The target was a histidine phosphotransferase from Chlorobiales, possibly a single domain of it.

Target sequence: MRIAQDMKKITVHVDAELQDIVPLFLENRRADVAKLTHAVQNGMLTEVYSIAHNLAGTGAGYGFEEISLIGRAMCDALKMNYLDALPPLISRLQTYLDAVEVVYRPSE

Starting nanobody binder, numbered sequentially along its chain: DVQLQESGGGLVQAGGSLRLSCAASGSISSLILMGWWRQAPGKEREFVARIYNNLKTKLADSVKGRFTISIDSAENTLALQMNRLKPEDTAVYYCFAKGRKRYWGQGTQVTVSS

The two are predicted to dock like this:
């Protein structure tokens, strides 16, 4: 498997004041990928919406705008009943989380 | 948006105590942390203490053992209990919050006399 050779890194600059909680935040988002995958496969759309809404509401505040964008896109897909959009969005989230590298900067 | 309103500053003798309060209102459910910074005359603003939304806390080394940070979730009020105050603690103390944006209070003066 050539994932490491094809993987592009995404550097995210995060305020250093968040460094005590960002690793746990990202760990929880990686668990969300598995939960979303299971929920979509089993038609558990209320759970998909709950996770997506949390992604949309929290990602940007921790410095991860892409997570919020993905969460919003999932919520929109659910509102419009475009369920075929969900697996590509879950894949986009997984790829992002695998690629992200956090660099902490001094707080204001 | 979040509004922060500070109270509790004042003049106190060295060795005394003060309790600062900061009431938060507005879109407070998205806050990740709240805290206190201070700025003495002629110096840059410096970190004092913060509390995260999971209630984990951090204090500056200069105030550990003397200051305690807490939050009253029922009243959405951040507190800084300052004990064994020293003249070096004299500063304007600012309440601070972070969500998507950074929010600052107006500042409250703390003066510790010798």
């Amino acid at each position: 498997m050539r994932i490491a050779q094809d993987m592009k890194k995404i550097t995210v600059h995060v305020d250093a004041e968040l460094q005590d909680i960002v690793p746990l935040f990202l760990e929880n988002r990686r668990a969300d990928v598995a939960k979303l995958t299971h929920a979509v496969q089993n038609g558990m759309l209320t759970e998909v919406y709950s996770i997506a809404h949390n992604l949309a509401g929290t990602g940007a505040g921790y410095g991860f705008e892409e997570i919020s964008l993905i969460g919003r896109a999932m919520c929109d897909a659910l509102k419009m009943n475009y369920l075929d959009a969900l697996p590509p969005l879950i894949s986009r989230l997984q790829t992002y989380l695998d690629a992200v590298e956090v660099v902490y900067r001094p707080s204001e | 948006d979040v509004q922060l309103q500070e109270s509790g500053g004042g003049l106190v003798q060295a060795g005394g105590s003060l309790r600062l309060s900061c009431a938060a209102s507005g879109s407070i459910s998205s806050l990740i942390l709240m805290g206190w910074w201070r700025q003495a005359p002629g110096k840059e603003r410096e970190f004092v203490a913060r509390i995260y939304n999971n209630l984990k806390t951090k204090l500056a080394d200069s105030v550990k053992g003397r200051f305690t940070i807490s939050i009253d979730s029922a009243e959405n009020t951040l507190a800084l209990q300052m004990n064994r105050l020293k003249p070096e603690d004299t500063a304007v103390y600012y309440c601070f919050a972070k969500g998507r944006k950074r929010y600052w209070g107006q500042g409250t003066q703390v003066t510790v006399s010798s």

All structures and changes in binding described here were predicted by computation, and none was checked by measurement.

R102H was predicted to bind less well than the starting design. The binder's R102, in CDR3, had formed salt bridges with target D15 and E17 and rested against target E108. Histidine is shorter and mostly uncharged, so it probably could not serve this acidic patch. No reliable pose emerged, and the starting design remained the current lead.

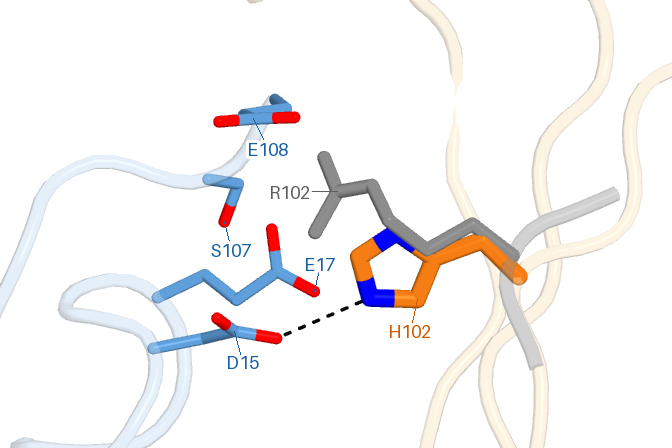
R102H near target D15, E17, S107 and E108, with the old side chain gray, the new one orange and the target's residues blue. Each close-up shows one of several predicted models, with close polar atoms joined by dashes; the text follows the consensus of the predictions, so the two can differ.

N53E gave a better predicted binder and became the current lead. In CDR2, glutamate kept asparagine's hydrogen bond to target Y62 and added packing against it, plausibly through its extra methylene. Elsewhere, binder I32 reached target L18 and binder K58 formed a salt bridge with target D20, while binder W37 left target E108 and binder Y52 lost its hydrogen bond to target D20.

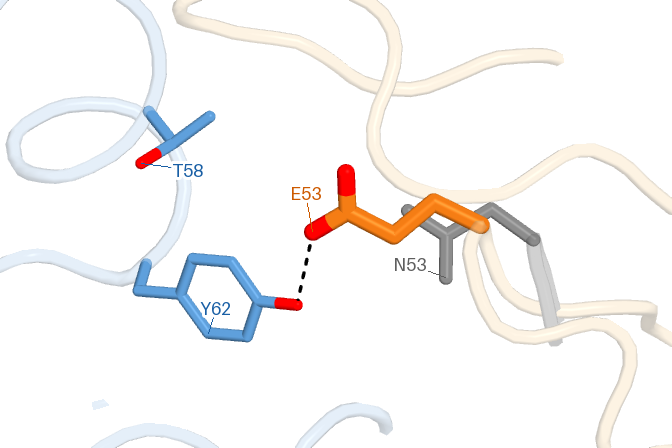
N53E with target T58 and Y62.

Next came L33Y+F96W, which was expected to worsen binding sharply. The binder's L33, in CDR1, had packed against target E17, and its F96, in CDR3, had grazed the same residue. Two larger side chains may have crowded that spot, but without a dependable pose this remained a guess.

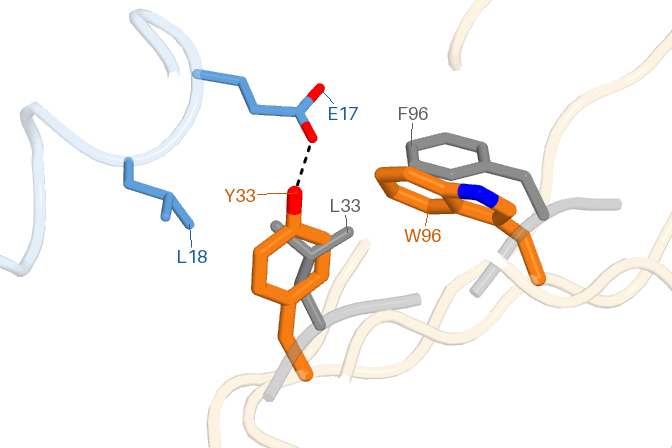
L33Y+F96W with target E17 and L18.

Y52F+E53V was likely a major setback. Binder Y52 had hydrogen-bonded to the backbone of target E17 while lying against target L18, D20 and I21, and binder E53 had hydrogen-bonded to target Y62. Neither new side chain can make such bonds. The variant could not be placed with confidence, and the cost of each swap was unknown.

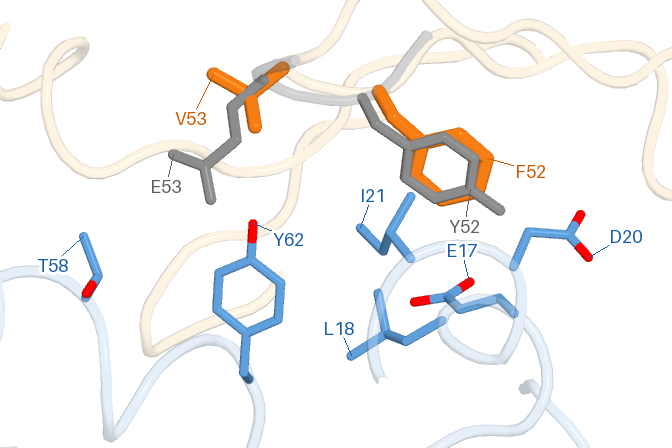
Y52F+E53V with target E17, L18, D20, I21, T58 and Y62.

With R50N+K58R, predicted engagement with the target faded badly. In CDR2, R50 had packed against target E17 and K58 had paired with target D20. Arginine preserved the charge at binder position 58, whereas asparagine gave up both charge and reach at 50. That made R50N the likelier culprit, although there was no trustworthy pose to inspect.

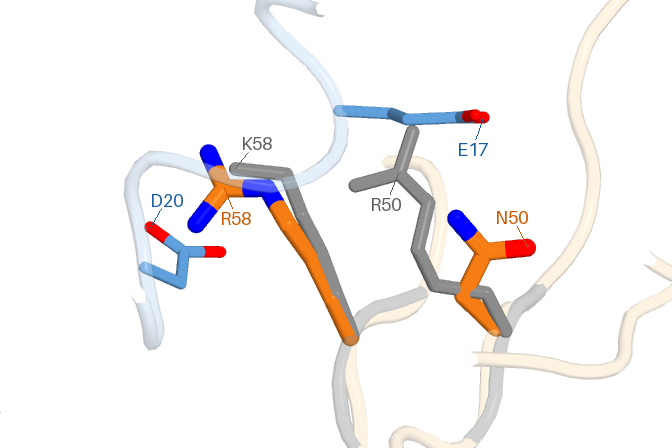
R50N+K58R overlaid on the earlier design's pose, with target E17 and D20.

Modelling suggested that L33K+F96N greatly hindered recognition of the target, and it yielded no convincing pose. Both swaps put polar groups where hydrophobic binder side chains had met target E17. Lysine beside glutamate might look attractive, but a charged residue also has a nonpolar stem, and that may have been what the original side chains touched.

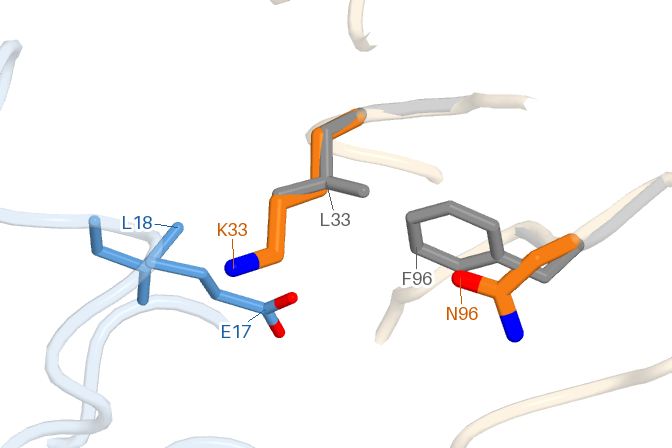
L33K+F96N overlaid on the earlier design's pose, with target E17 and L18.

Y52N+K56L was predicted to bind better than the current lead and replaced it. Both CDR2 positions gave up hydrogen bonds to the target backbone, Y52 at E17 and K56 at D20. The new N52 only brushed target I21 and Y62, and L56 only brushed target I21 and L24.

These light contacts did not explain the gain, which may have come from the surrounding rearrangement. Binder R50 left target E17 for a salt bridge with target D20, binder L33 moved from target E17 to L18, and binder I32 reached target T58. Binder K98, however, lost a salt bridge with target D15.

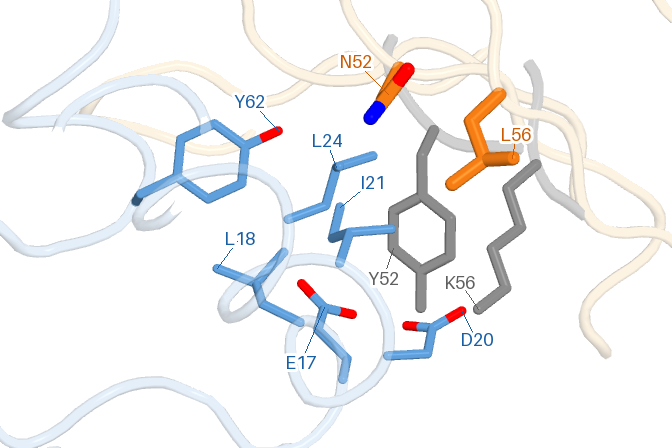
Y52N+K56L with target E17, L18, D20, I21, L24 and Y62.

I32V+R50K made a stronger binder in the prediction, and both swaps were carried forward. In CDR1, the smaller valine lost touch with target L18 but still lay against target T58, G61 and Y62. Lysine at binder position 50 kept the salt bridge with target D20, added a hydrogen bond to the backbone of target E17 and packed against target I21. Binder L33 and framework residue W37 also met target E17, and binder N52 gained a hydrogen bond to target Y62. Slightly smaller side chains may have allowed a closer fit, though neither swap was tried alone.

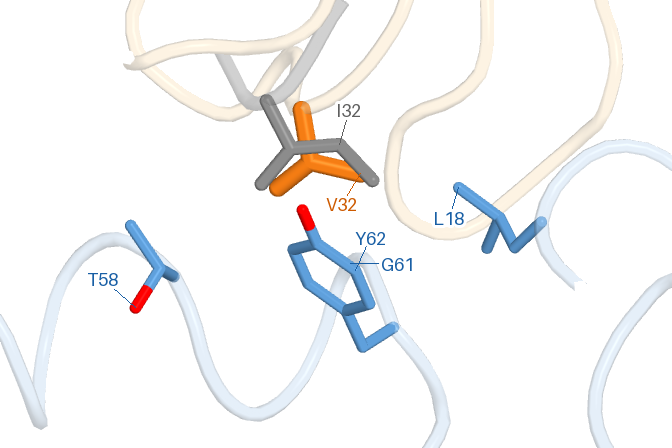
I32V with target L18, T58, G61 and Y62.

Then came K58R+G99D, which was expected to improve binding and became the current lead. Binder K58 had by then been merely resting against target D20, and arginine restored a salt bridge, perhaps helped by its broad charged tip. In CDR3, D99 only skimmed target G61, as glycine had, so its contribution was unclear. Binder K98 gained packing against target E17, while binder K98 and R102 lost hydrogen bonds to the backbone of target G61 and R105, respectively.

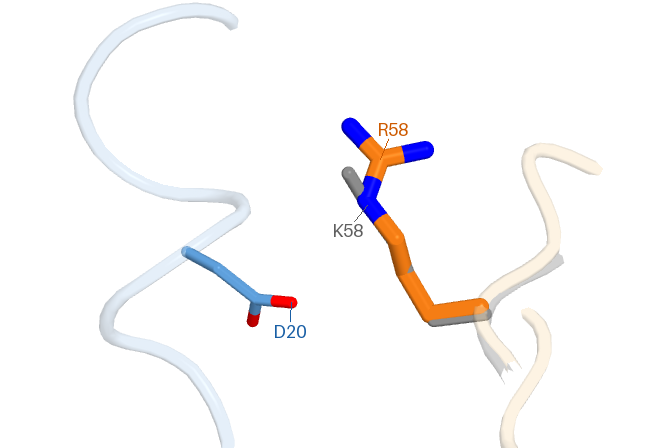
K58R with target D20.

L33G+R100Y was likely a large step backward, and no credible pose was found. Glycine removed the binder side chain that had covered target E17 and L18. Tyrosine removed the charge of R100, a CDR3 residue that had lain against target A60 and formed a salt bridge with target E65. Either loss could have been responsible.

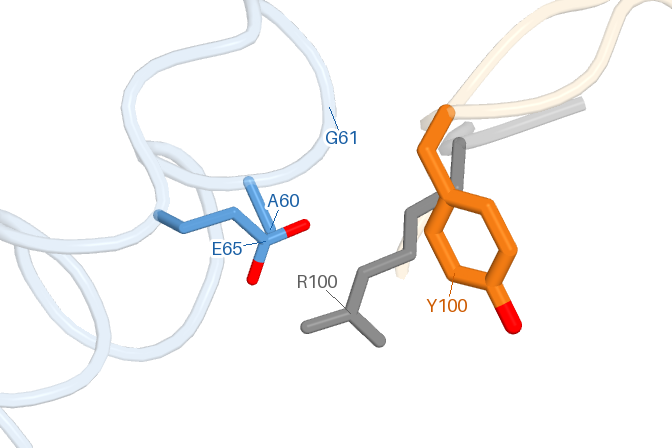
R100Y overlaid on the earlier design's pose, with target A60, G61 and E65.

The L33K+F96Y variant's modelled grip on the target weakened greatly. Binder L33 had packed against target E17 and L18, and binder F96 against target E17. Even with an aromatic ring retained at 96, the pose was uncertain. Burying a lysine beside the hydrophobic target L18 may have been costly, though the added hydroxyl could also have interfered.

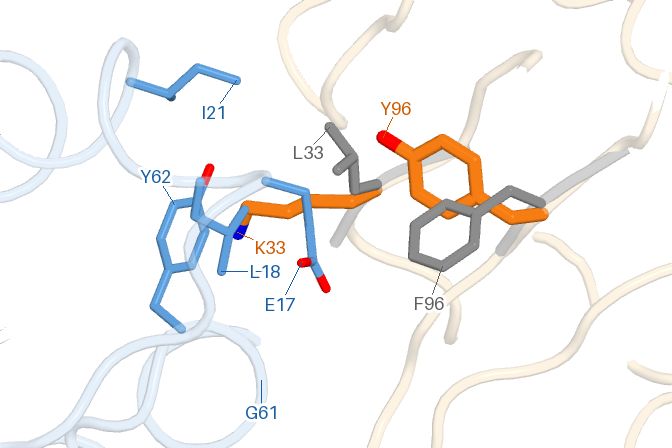
L33K+F96Y overlaid on the earlier design's pose, with target E17, L18, I21, G61 and Y62.

The model suggested that K50A severely impaired recognition. Binder K50 had bonded to the backbone of target E17, paired with target D20 and packed against target I21. A methyl group could hardly replace any of this, and the design had no reliable pose. As a lone swap, it gave direct evidence that the prediction depended on this side chain.

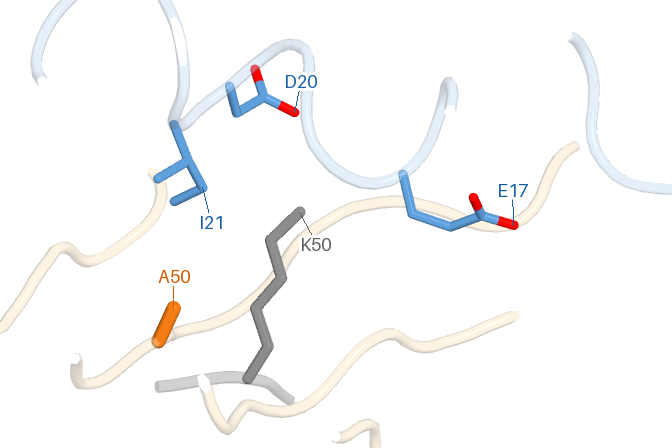
K50A with target E17, D20 and I21.

Predicted binding for R58K+R102Y fell far below that of the current lead, with no dependable pose. Binder R58 had paired with target D20, but lysine had served there in earlier leads. Suspicion therefore fell on the loss of binder R102, which had formed salt bridges with target D15 and E17, bonded to the backbone of target P106 and touched target S107 and E108. Tyrosine offered bulk without the positive charge.

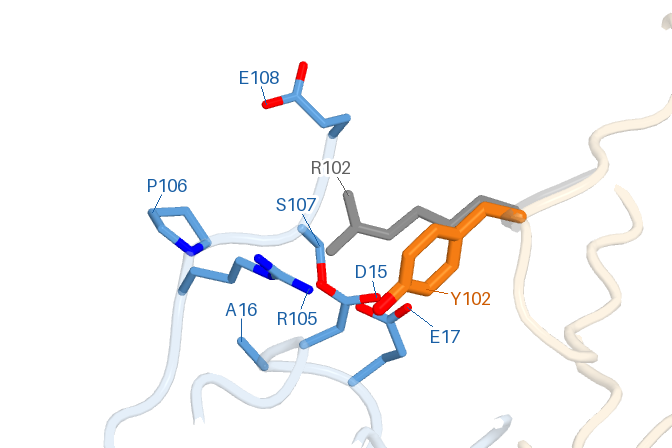
R102Y overlaid on the earlier design's pose, with target D15, E17 and R105 through E108.

N52D+L56I produced a much poorer predicted binder. At binder position 52, aspartate lost the hydrogen bond to target Y62 and only grazed target I21. At 56, isoleucine lost leucine's faint contacts with target I21 and L24. Aspartate resembles asparagine in shape but cannot donate a side-chain hydrogen bond, and its charge may have been unwelcome near this acidic face.

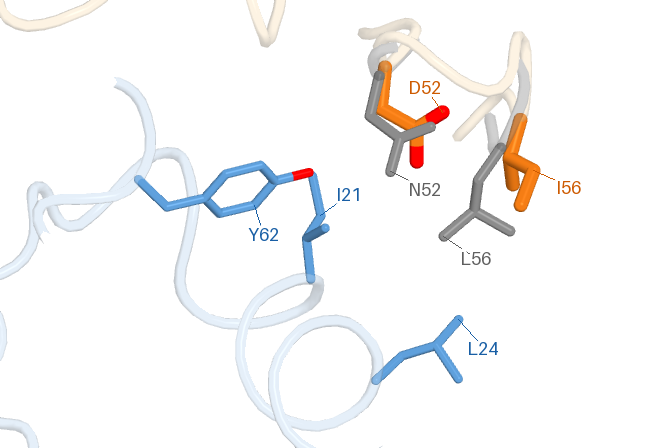
N52D+L56I with target I21, L24 and Y62.

S29D followed, and was expected to leave binding about where it was. Neither serine nor aspartate at this binder position made lasting contact with the target, which probably explained why the added charge mattered so little. The swap was not kept.

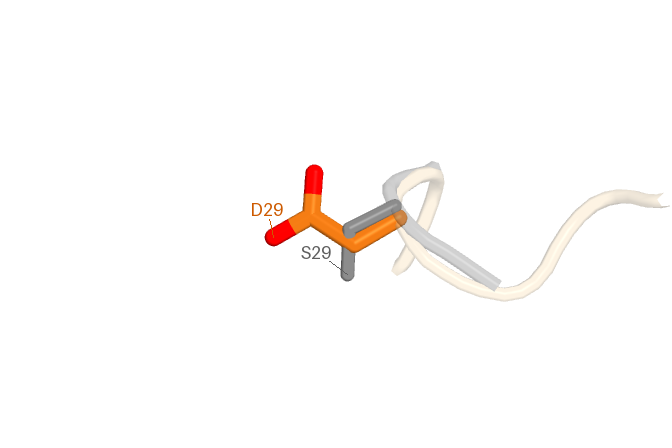
S29D, with no target residue near enough to be drawn.

N54M was likely a wash. Neither side chain at this CDR2 position steadily touched the target, so methionine apparently found no surface to cover. Binder N52 picked up packing against target I21, but the current lead stayed as it was.

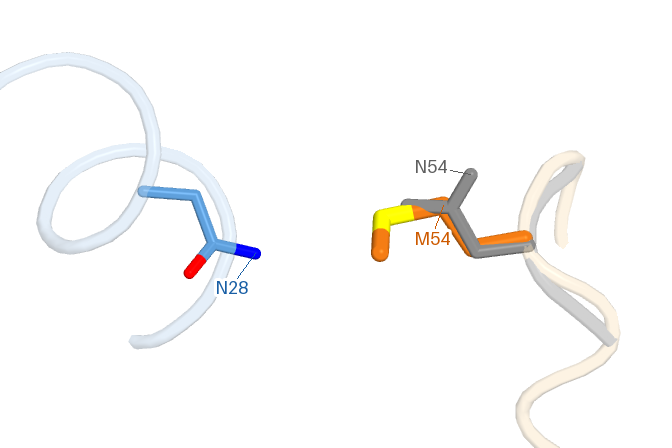
N54M with target N28.

With N52D+R100I, computed engagement dropped steeply. Binder D52 packed against target I21 but again lacked the hydrogen bond to target Y62. Binder I100 kept the contact with target A60 but could not form the salt bridge with target E65. Packing thus survived where polar interactions did not, suggesting that it was insufficient by itself.

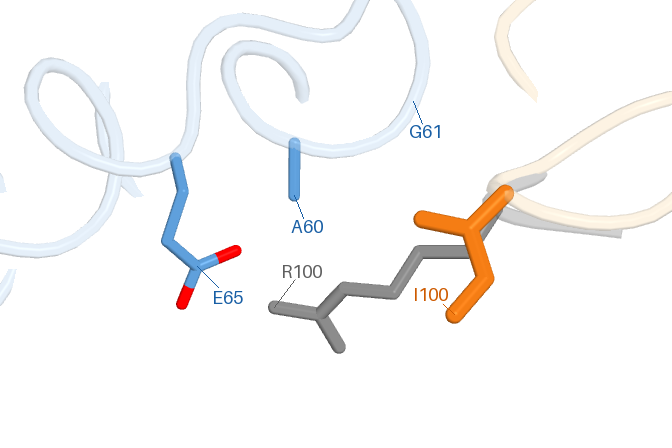
R100I with target A60, G61 and E65.

Modelling indicated that L56P+R102L strongly hindered recognition, leaving no credible pose. Binder L56 had only brushed target I21 and L24, although proline could have distorted CDR2. Leucine at binder position 102 could not pair with target D15 or E17, consistent with the histidine and tyrosine results there.

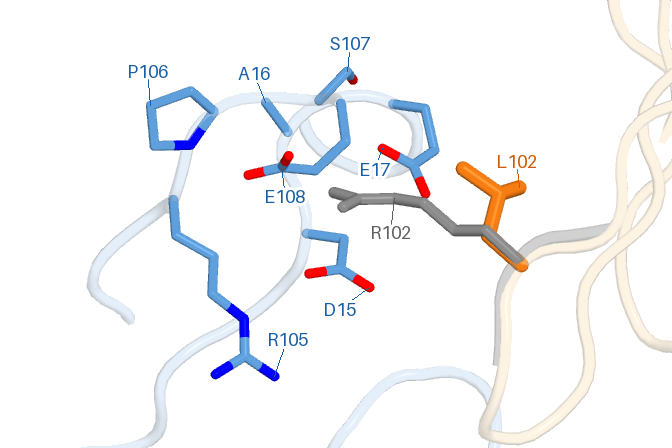
R102L overlaid on the earlier design's pose, with target D15, E17 and R105 through E108.

K50H+R100V was predicted to bind far less well than the current lead. Binder H50 only grazed target E17 and I21, losing lysine's backbone hydrogen bond and its salt bridge with target D20. Binder V100 still touched target A60 but lost the pairing with target E65. Although binder R58 gained packing against target D20, binder L33, W37 and K98 all stopped packing against target E17, suggesting a wider loosening once the two charges were gone.

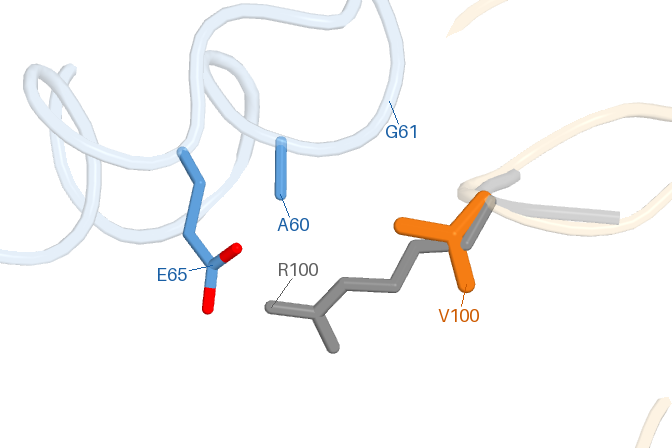
R100V with target A60, G61 and E65.

The best design overall carried I32V+R50K+Y52N+N53E+K56L+K58R+G99D. It was predicted to bind far better than the starting nanobody, with a confidently modelled interface.

Final sequence: DVQLQESGGGLVQAGGSLRLSCAASGSISSLVLMGWWRQAPGKEREFVAKINENLLTRLADSVKGRFTISIDSAENTLALQMNRLKPEDTAVYYCFAKDRKRYWGQGTQVTVSS

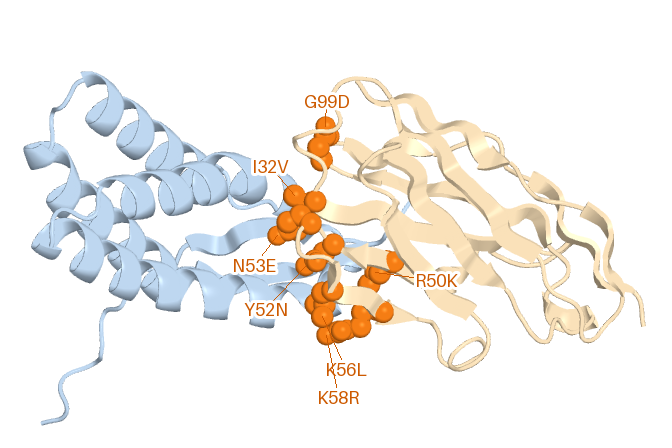
The final complex, with the target pale blue, the binder pale orange and the side chains that differ from the start shown as orange spheres.

Above all, the predictions favored long, positively charged binder side chains facing the target's acids: K50 and R58 at target D20, R102 and K98 around target D15 and E17, and R100 at target E65. Single swaps supported positions 50 and 102 most directly. The evidence for 100 came only from paired swaps, and 98 was never varied.

Alongside those charges, the predictions favored moderate hydrophobic packing, with binder V32 against target T58, G61 and Y62, binder L33 against target E17 and L18, and binder W37 and F96 against target E17. Target Y62 was best served by hydrogen bonds from a neutral asparagine at binder position 52 and a glutamate at 53.

The changes to avoid were those that removed the positive charge at binder positions 50, 100 or 102. Designs that replaced binder L33 or F96, or put aspartate at 52, also fared poorly in the predictions, though always with a second swap present. The swaps at binder positions 29 and 54, which made no steady contact with the target, offered no predicted gain.